Scientist: The target is a bacterial Cupin 2 conserved barrel domain-containing protein: MQITRIFTGEDGQSHFEELEIPSTDLGPPRGEISSSVTSTSSFFRTTHTEGDDDVYDYHCAPQRQFVIHLSGSVEIEIGDGTTRRFGVGDILLADDTTGQGHISRGVETPRRQVFIVVPPDLDLESWRK

The starting design is a 90-residue minibinder: GETVRVRVDEADIRAALLGEKVELDEPREGGYRLESVNIFPPSDDTIRVTKIFSDENGIPYFYQEVLPLAALDSDYTFDIKVKDMKLALI

How does it sit?

Colleague: The binder's strands meet target loops: N38, F40 and R48 lie against target T98 to Q100, while I52 and P60 rest on target P62. The binder's tail, L87 to I90, reaches target strand residues including F43, R45 and F115. Every structure, gain and loss here is a computational estimate, not a measurement. Each design is compared with the reference, the best so far.

Scientist: Binder N38 touches target T98 and hydrogen-bonds to target G99's backbone; L89 rests against target F43 and F115. Is N38Y with L89V bad news?

Colleague: Yes, predicted binding suffers badly, and no reliable pose emerges. Tyrosine may crowd the loop, or valine may fall short of the aromatic rings.

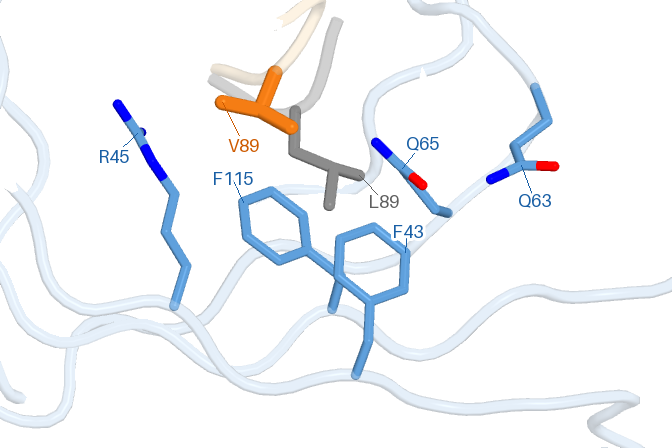
L89V near target F43, R45 and F115, with the old side chain gray, the new orange and target residues blue. Only one of the repeated predictions is pictured each time, with dashes for its possible hydrogen bonds; only those that persist from model to model count as bonds in the text.

Scientist: Binder I59 grazes target F43, and F62 touches target H59. Are I59R, F62W and L89F together expected to keep, gain or lose binding?

Colleague: Expected to lose it, by a wide margin. The placement is uncertain; three larger side chains may simply not fit.

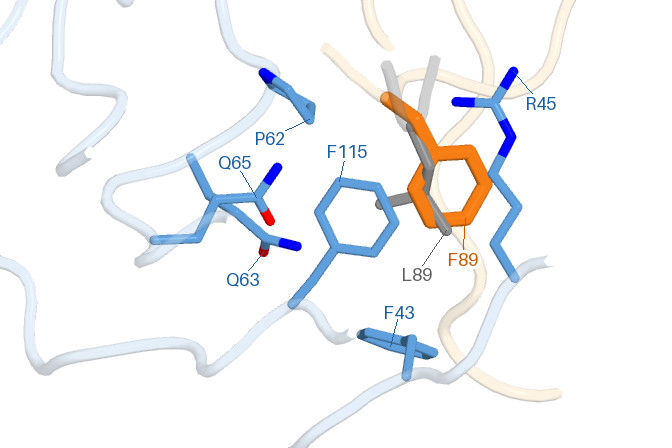
L89F near target F43, R45 and F115.

Scientist: R48 hydrogen-bonds to the backbone of target G99 and Q100. I only have budget for improvements. Does R48H qualify?

Colleague: It doesn't; predicted binding plunges, leaving no dependable pose. Histidine probably lacks arginine's reach toward that backbone.

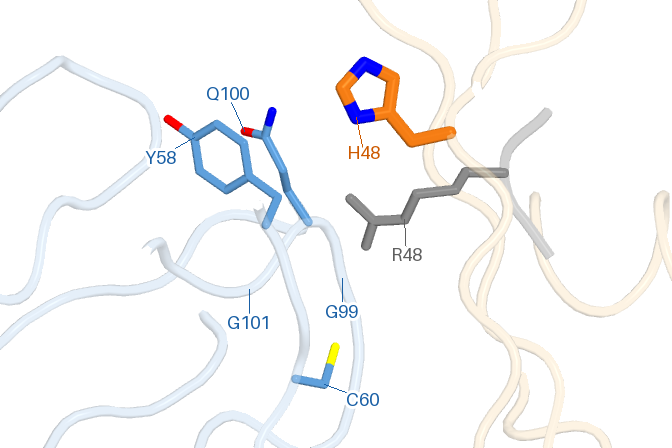
R48H near target G99, Q100 and G101.

Scientist: Binder K21, P42 and K81 make no lasting target contact. Would K21R, P42K and K81D disrupt modelled binding?

Colleague: No, they enhance predicted binding, and this becomes the reference. R21 brushes target P62 and the others stay unengaged, so contacts hardly explain the gain.

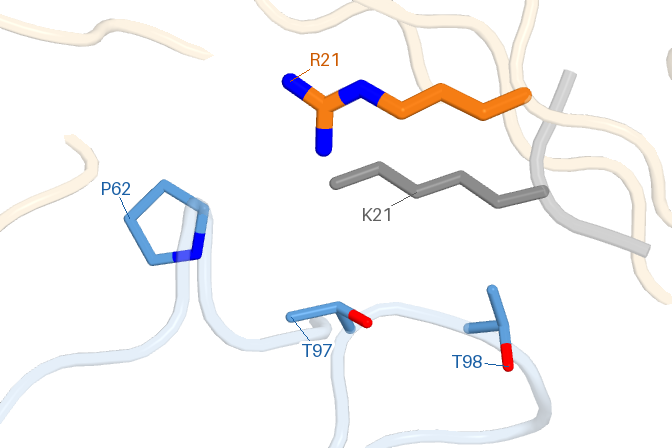
K21R near target P62, T97 and T98.

Scientist: Would F62S, removing the ring against target H59, be expected to raise or lower binding?

Colleague: It is predicted to raise it, so F62S is carried forward. Serine makes no persistent contact. Perhaps a bulky ring costs more here than its packing repays.

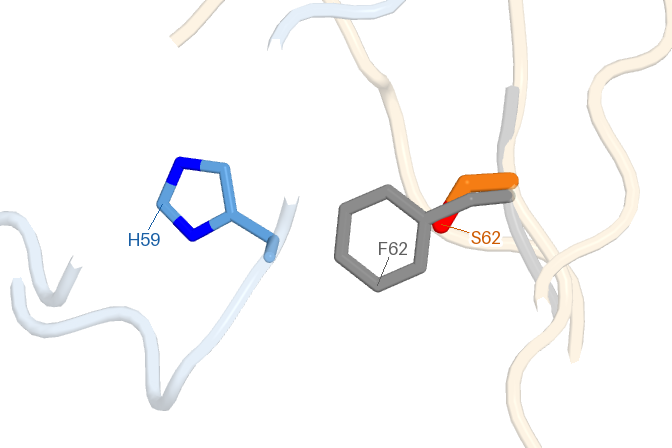
F62S near target H59.

Scientist: R48 still holds target G99 and Q100. I90 touches target Y56 and H59, its backbone hydrogen-bonding to target R111 and Q113. Is R48E with I90M bad news?

Colleague: Yes, modelled binding suffers greatly. E48 disengages and M90 makes only glancing contacts, although P60 gains packing against target F43. Losing both sets of hydrogen bonds probably matters.

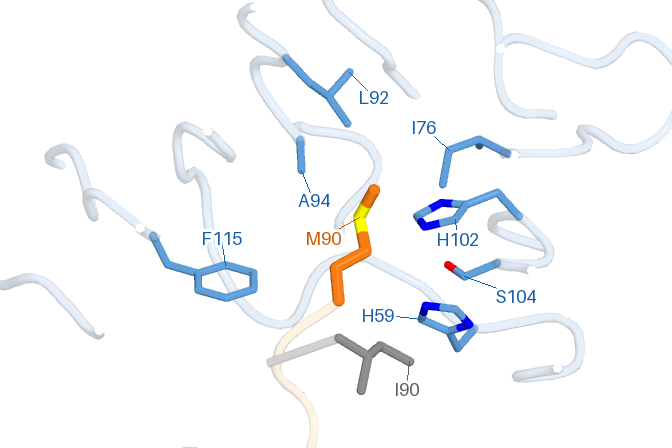
I90M near target H59, S104 and F115.

Scientist: G58 skims target F43, and L87 leans on target R45. Are G58K, L87E and I90L predicted to keep, gain or lose binding?

Colleague: A large loss is expected, with no trustworthy pose. Glutamate might seem suited to arginine, but any attraction apparently cannot rescue this combination.

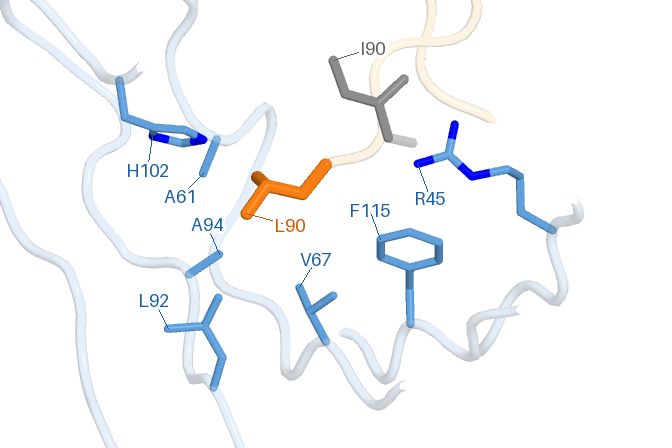
I90L near target V67, H102 and F115.

Scientist: In the reference, R21 hydrogen-bonds to target P62's backbone and touches target T97. Does R21Y, with G58V beside target F43, earn my budget?

Colleague: No; computed binding falls steeply, and the pose is unresolved. Tyrosine may miss arginine's bond, or position 58 may lack room for a side chain.

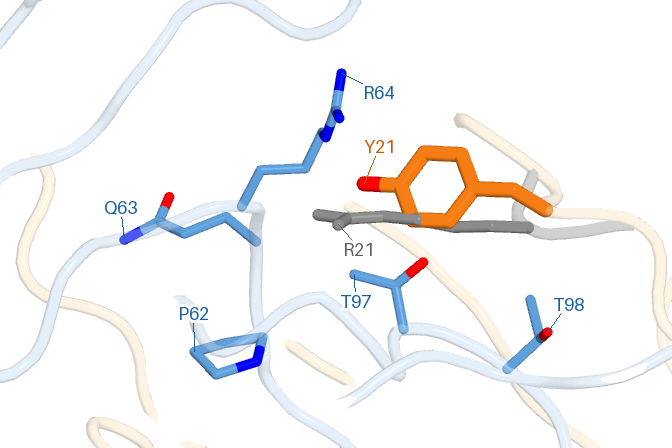
R21Y near target P62, T97 and T98.

Scientist: Q64 hydrogen-bonds to target Y58's backbone. Would Q64K, with R21D beside target P62, be expected to disrupt binding?

Colleague: Yes, predicted binding weakens. K64 keeps its bond, but D21 loses contact and I90 loses its bond to target Q113. Aspartate's short side chain cannot donate arginine's hydrogen bond, a plausible cause.

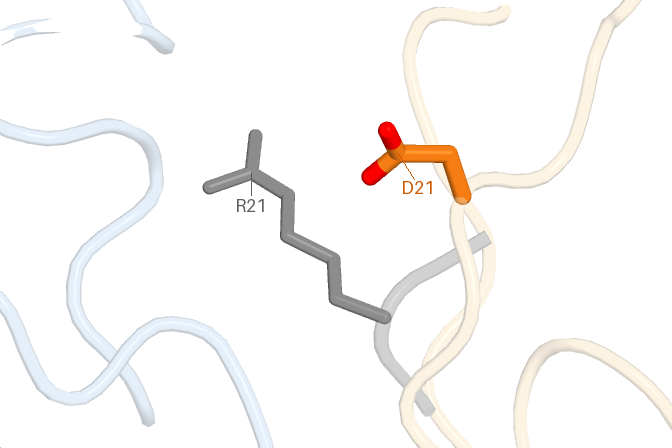
R21D, with the old binder laid onto the new pose.

Scientist: N38 touches target T98, and I59 now sits against target F43. Would N38T with I59L be expected to raise or lower binding?

Colleague: Lower it sharply, the predictions say, without a convincing pose. Both substitutions are conservative, so exact shape may matter at one position or both.

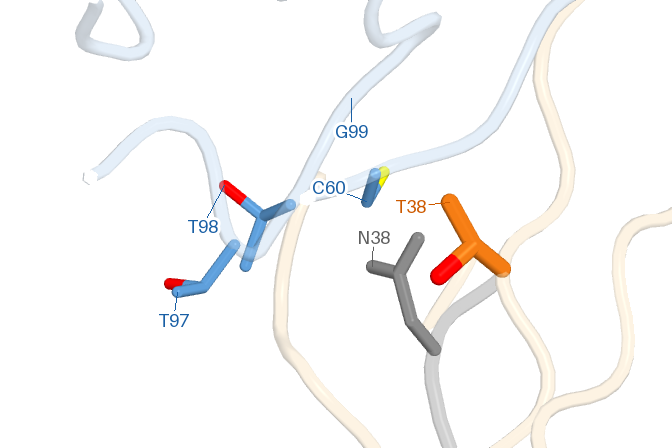
N38T near target T97, T98 and G99.

Scientist: F40 and R48 both meet target G99 and Q100. Are F40Y, R48P and I90L bad news?

Colleague: Yes, predicted binding suffers. Y40 adds a hydrogen bond to target Q13 and L90 retains isoleucine's contacts, but P48 disengages and Q64 loses its bond to target Y58. Proline lacks arginine's donors and may distort the strand.

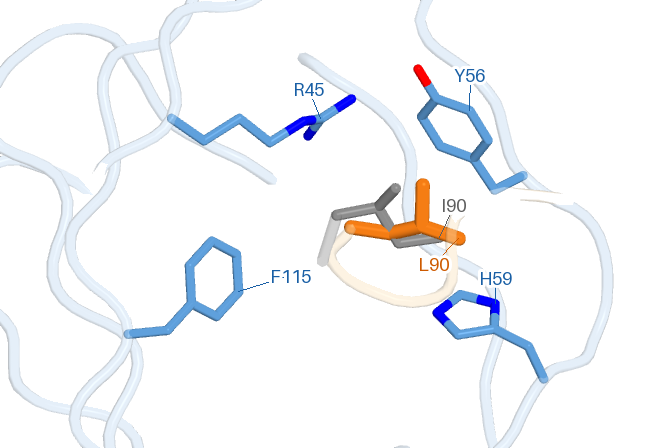
I90L near target Y56, H59 and F115.

Scientist: Binder S74 lies in a loop without stable target contact. Is S74G predicted to keep, gain or lose binding?

Colleague: It is expected to lose binding. G74 stays unengaged, yet I59's packing against target F43 and I90's bonds to target R111 and Q113 disappear. Added flexibility might unsettle the binder at a distance.

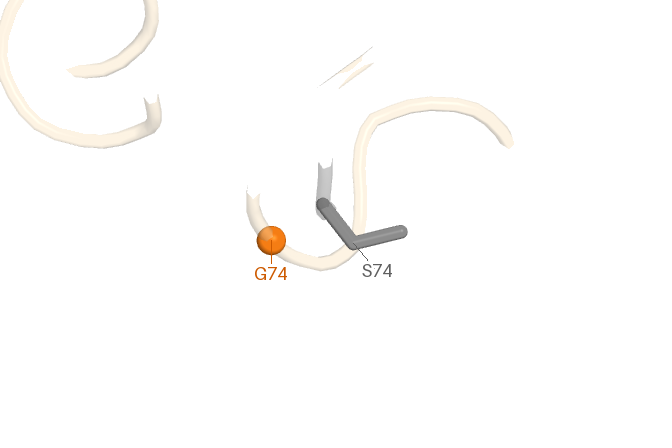
S74G in close-up.

Scientist: A88 touches target P62; E10 and L67 have no regular target partner. Does E10L with L67V and A88S qualify for my budget?

Colleague: It doesn't; modelled binding drops heavily. S88 still touches target P62, and new contacts appear elsewhere, but R21's bond to target P62 and L89's backbone bond to target R45 vanish. Which substitution is responsible is unclear.

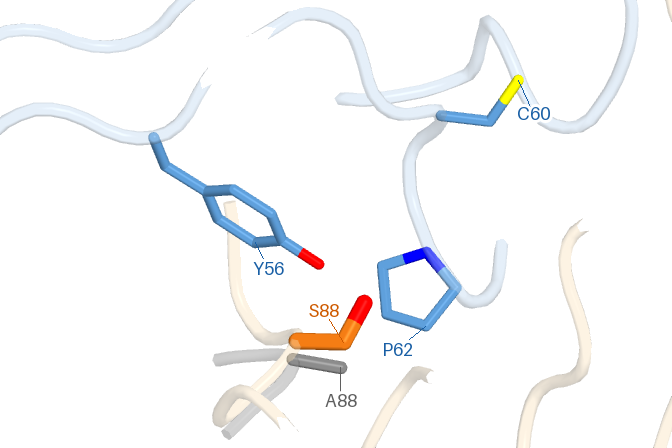
A88S near target Y56, C60 and P62.

Scientist: I52 rests on target P62, while P60 now only skims target F43, P62 and Q63. Would I52L with P60I disrupt modelled binding?

Colleague: Yes, severe disruption is predicted, and no clear pose remains. The fit around target P62 may depend on shape as well as hydrophobicity.

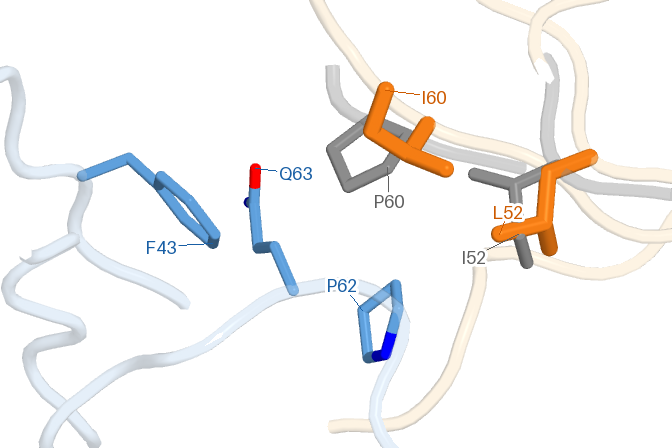
P60I and I52L near target F43, P62 and Q63.

Scientist: R21, Q64 and I90 contact target P62, Y58 and H59, respectively. Would R21L, Q64I and I90L be expected to raise or lower binding?

Colleague: A steep fall is predicted. L21 touches target T98, I64 grazes target Y58 and H59, and L90 moves to target V67, I76 and H102. The new packing apparently cannot replace the hydrogen bonds lost at these positions.

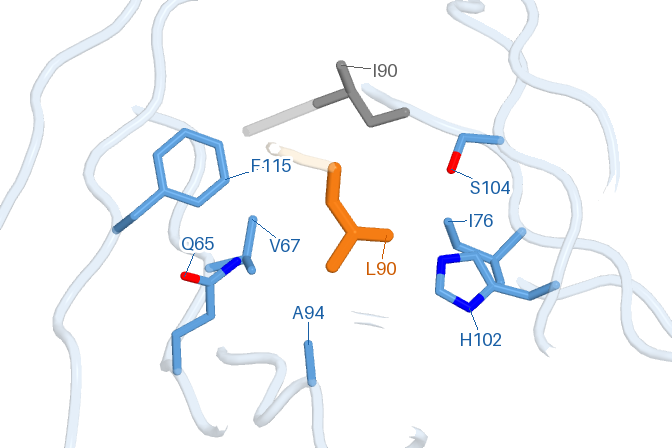
I90L near target V67, I76 and H102.

Scientist: F40 covers target G99 and Q100, and I90 meets target Y56 and H59. Is F40S with I90D bad news?

Colleague: Yes, computed binding suffers badly, with no credible placement. Small polar residues probably surrender too much packing surface.

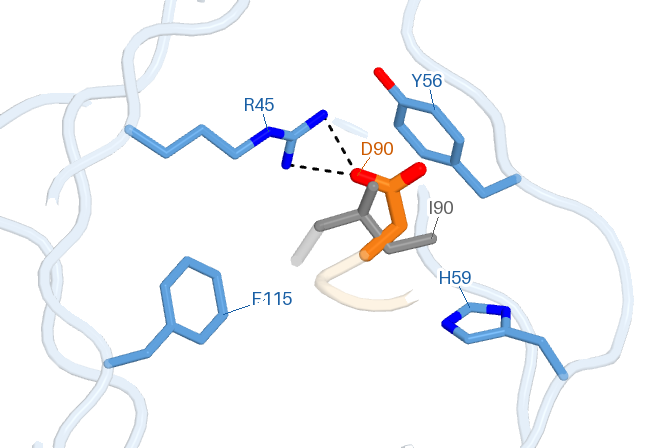
I90D near target R45, Y56 and H59.

Scientist: Binder V8, in a strand, and E29, in a loop, lack sustained target contacts. Are V8L and E29Q predicted to keep, gain or lose binding?

Colleague: They are expected to gain, making this the reference. Neither engages the target, but N38 acquires a hydrogen bond to target T97's backbone. The effect seems indirect, and neither substitution can be credited alone.

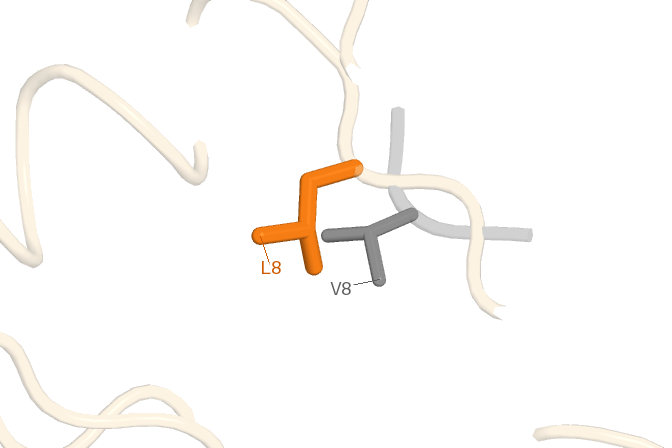
V8L in close-up.

Scientist: F40 meets target G99 and Q100, I59 touches target F43, and Q64 bonds to target Y58. Do F40N, I59F and Q64S make my budget?

Colleague: They don't; predicted binding drops sharply, and the pose is indeterminate. Lost packing, crowding and shortened reach could each contribute.

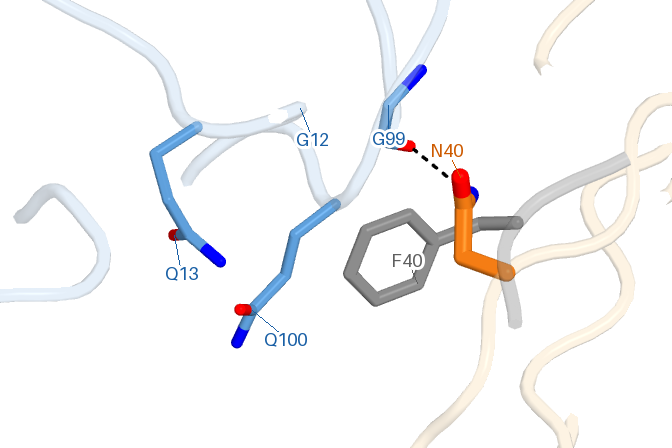
F40N near target G12, G99 and Q100.

Scientist: Which design is best overall?

Colleague: The one carrying V8L, K21R, E29Q, P42K, F62S and K81D, predicted to bind far better than the start, with a confidently modelled interface: GETVRVRLDEADIRAALLGERVELDEPRQGGYRLESVNIFPKSDDTIRVTKIFSDENGIPYSYQEVLPLAALDSDYTFDIDVKDMKLALI

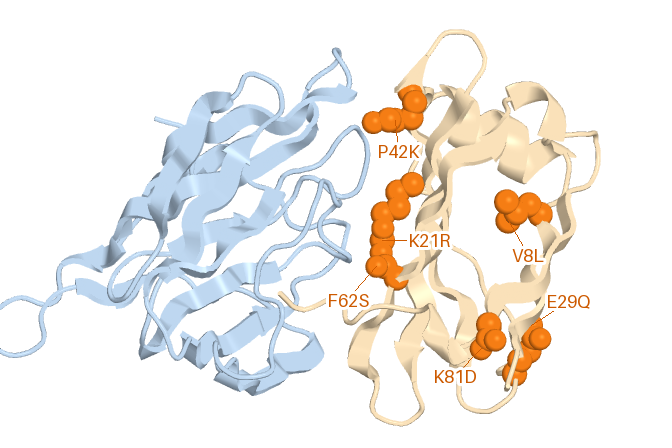
The final complex, target pale blue and binder pale orange, with side chains that differ from the start as orange spheres.

Scientist: What does this target want from a binder?

Colleague: The predictions favor polar side chains that reach its loop backbones: R48 to target G99 and Q100, R21 to target P62, N38 to target T97, and Q64 to target Y58. Of these, only R48 is tested alone.

They also favor closely fitted hydrophobic groups: F40 over target G99 and Q100; I52, P60 and A88 around target P62; I59 and L89 against target F43; L87 on target R45; and I90 against target Y56 and H59. The tail's backbone adds bonds to target R45, R111 and Q113, and at binder position 62, serine beats phenylalanine.

They disfavor replacing R48, putting glycine at 74, and reshaping the hydrophobic contacts even conservatively, though that last warning rests on combined substitutions.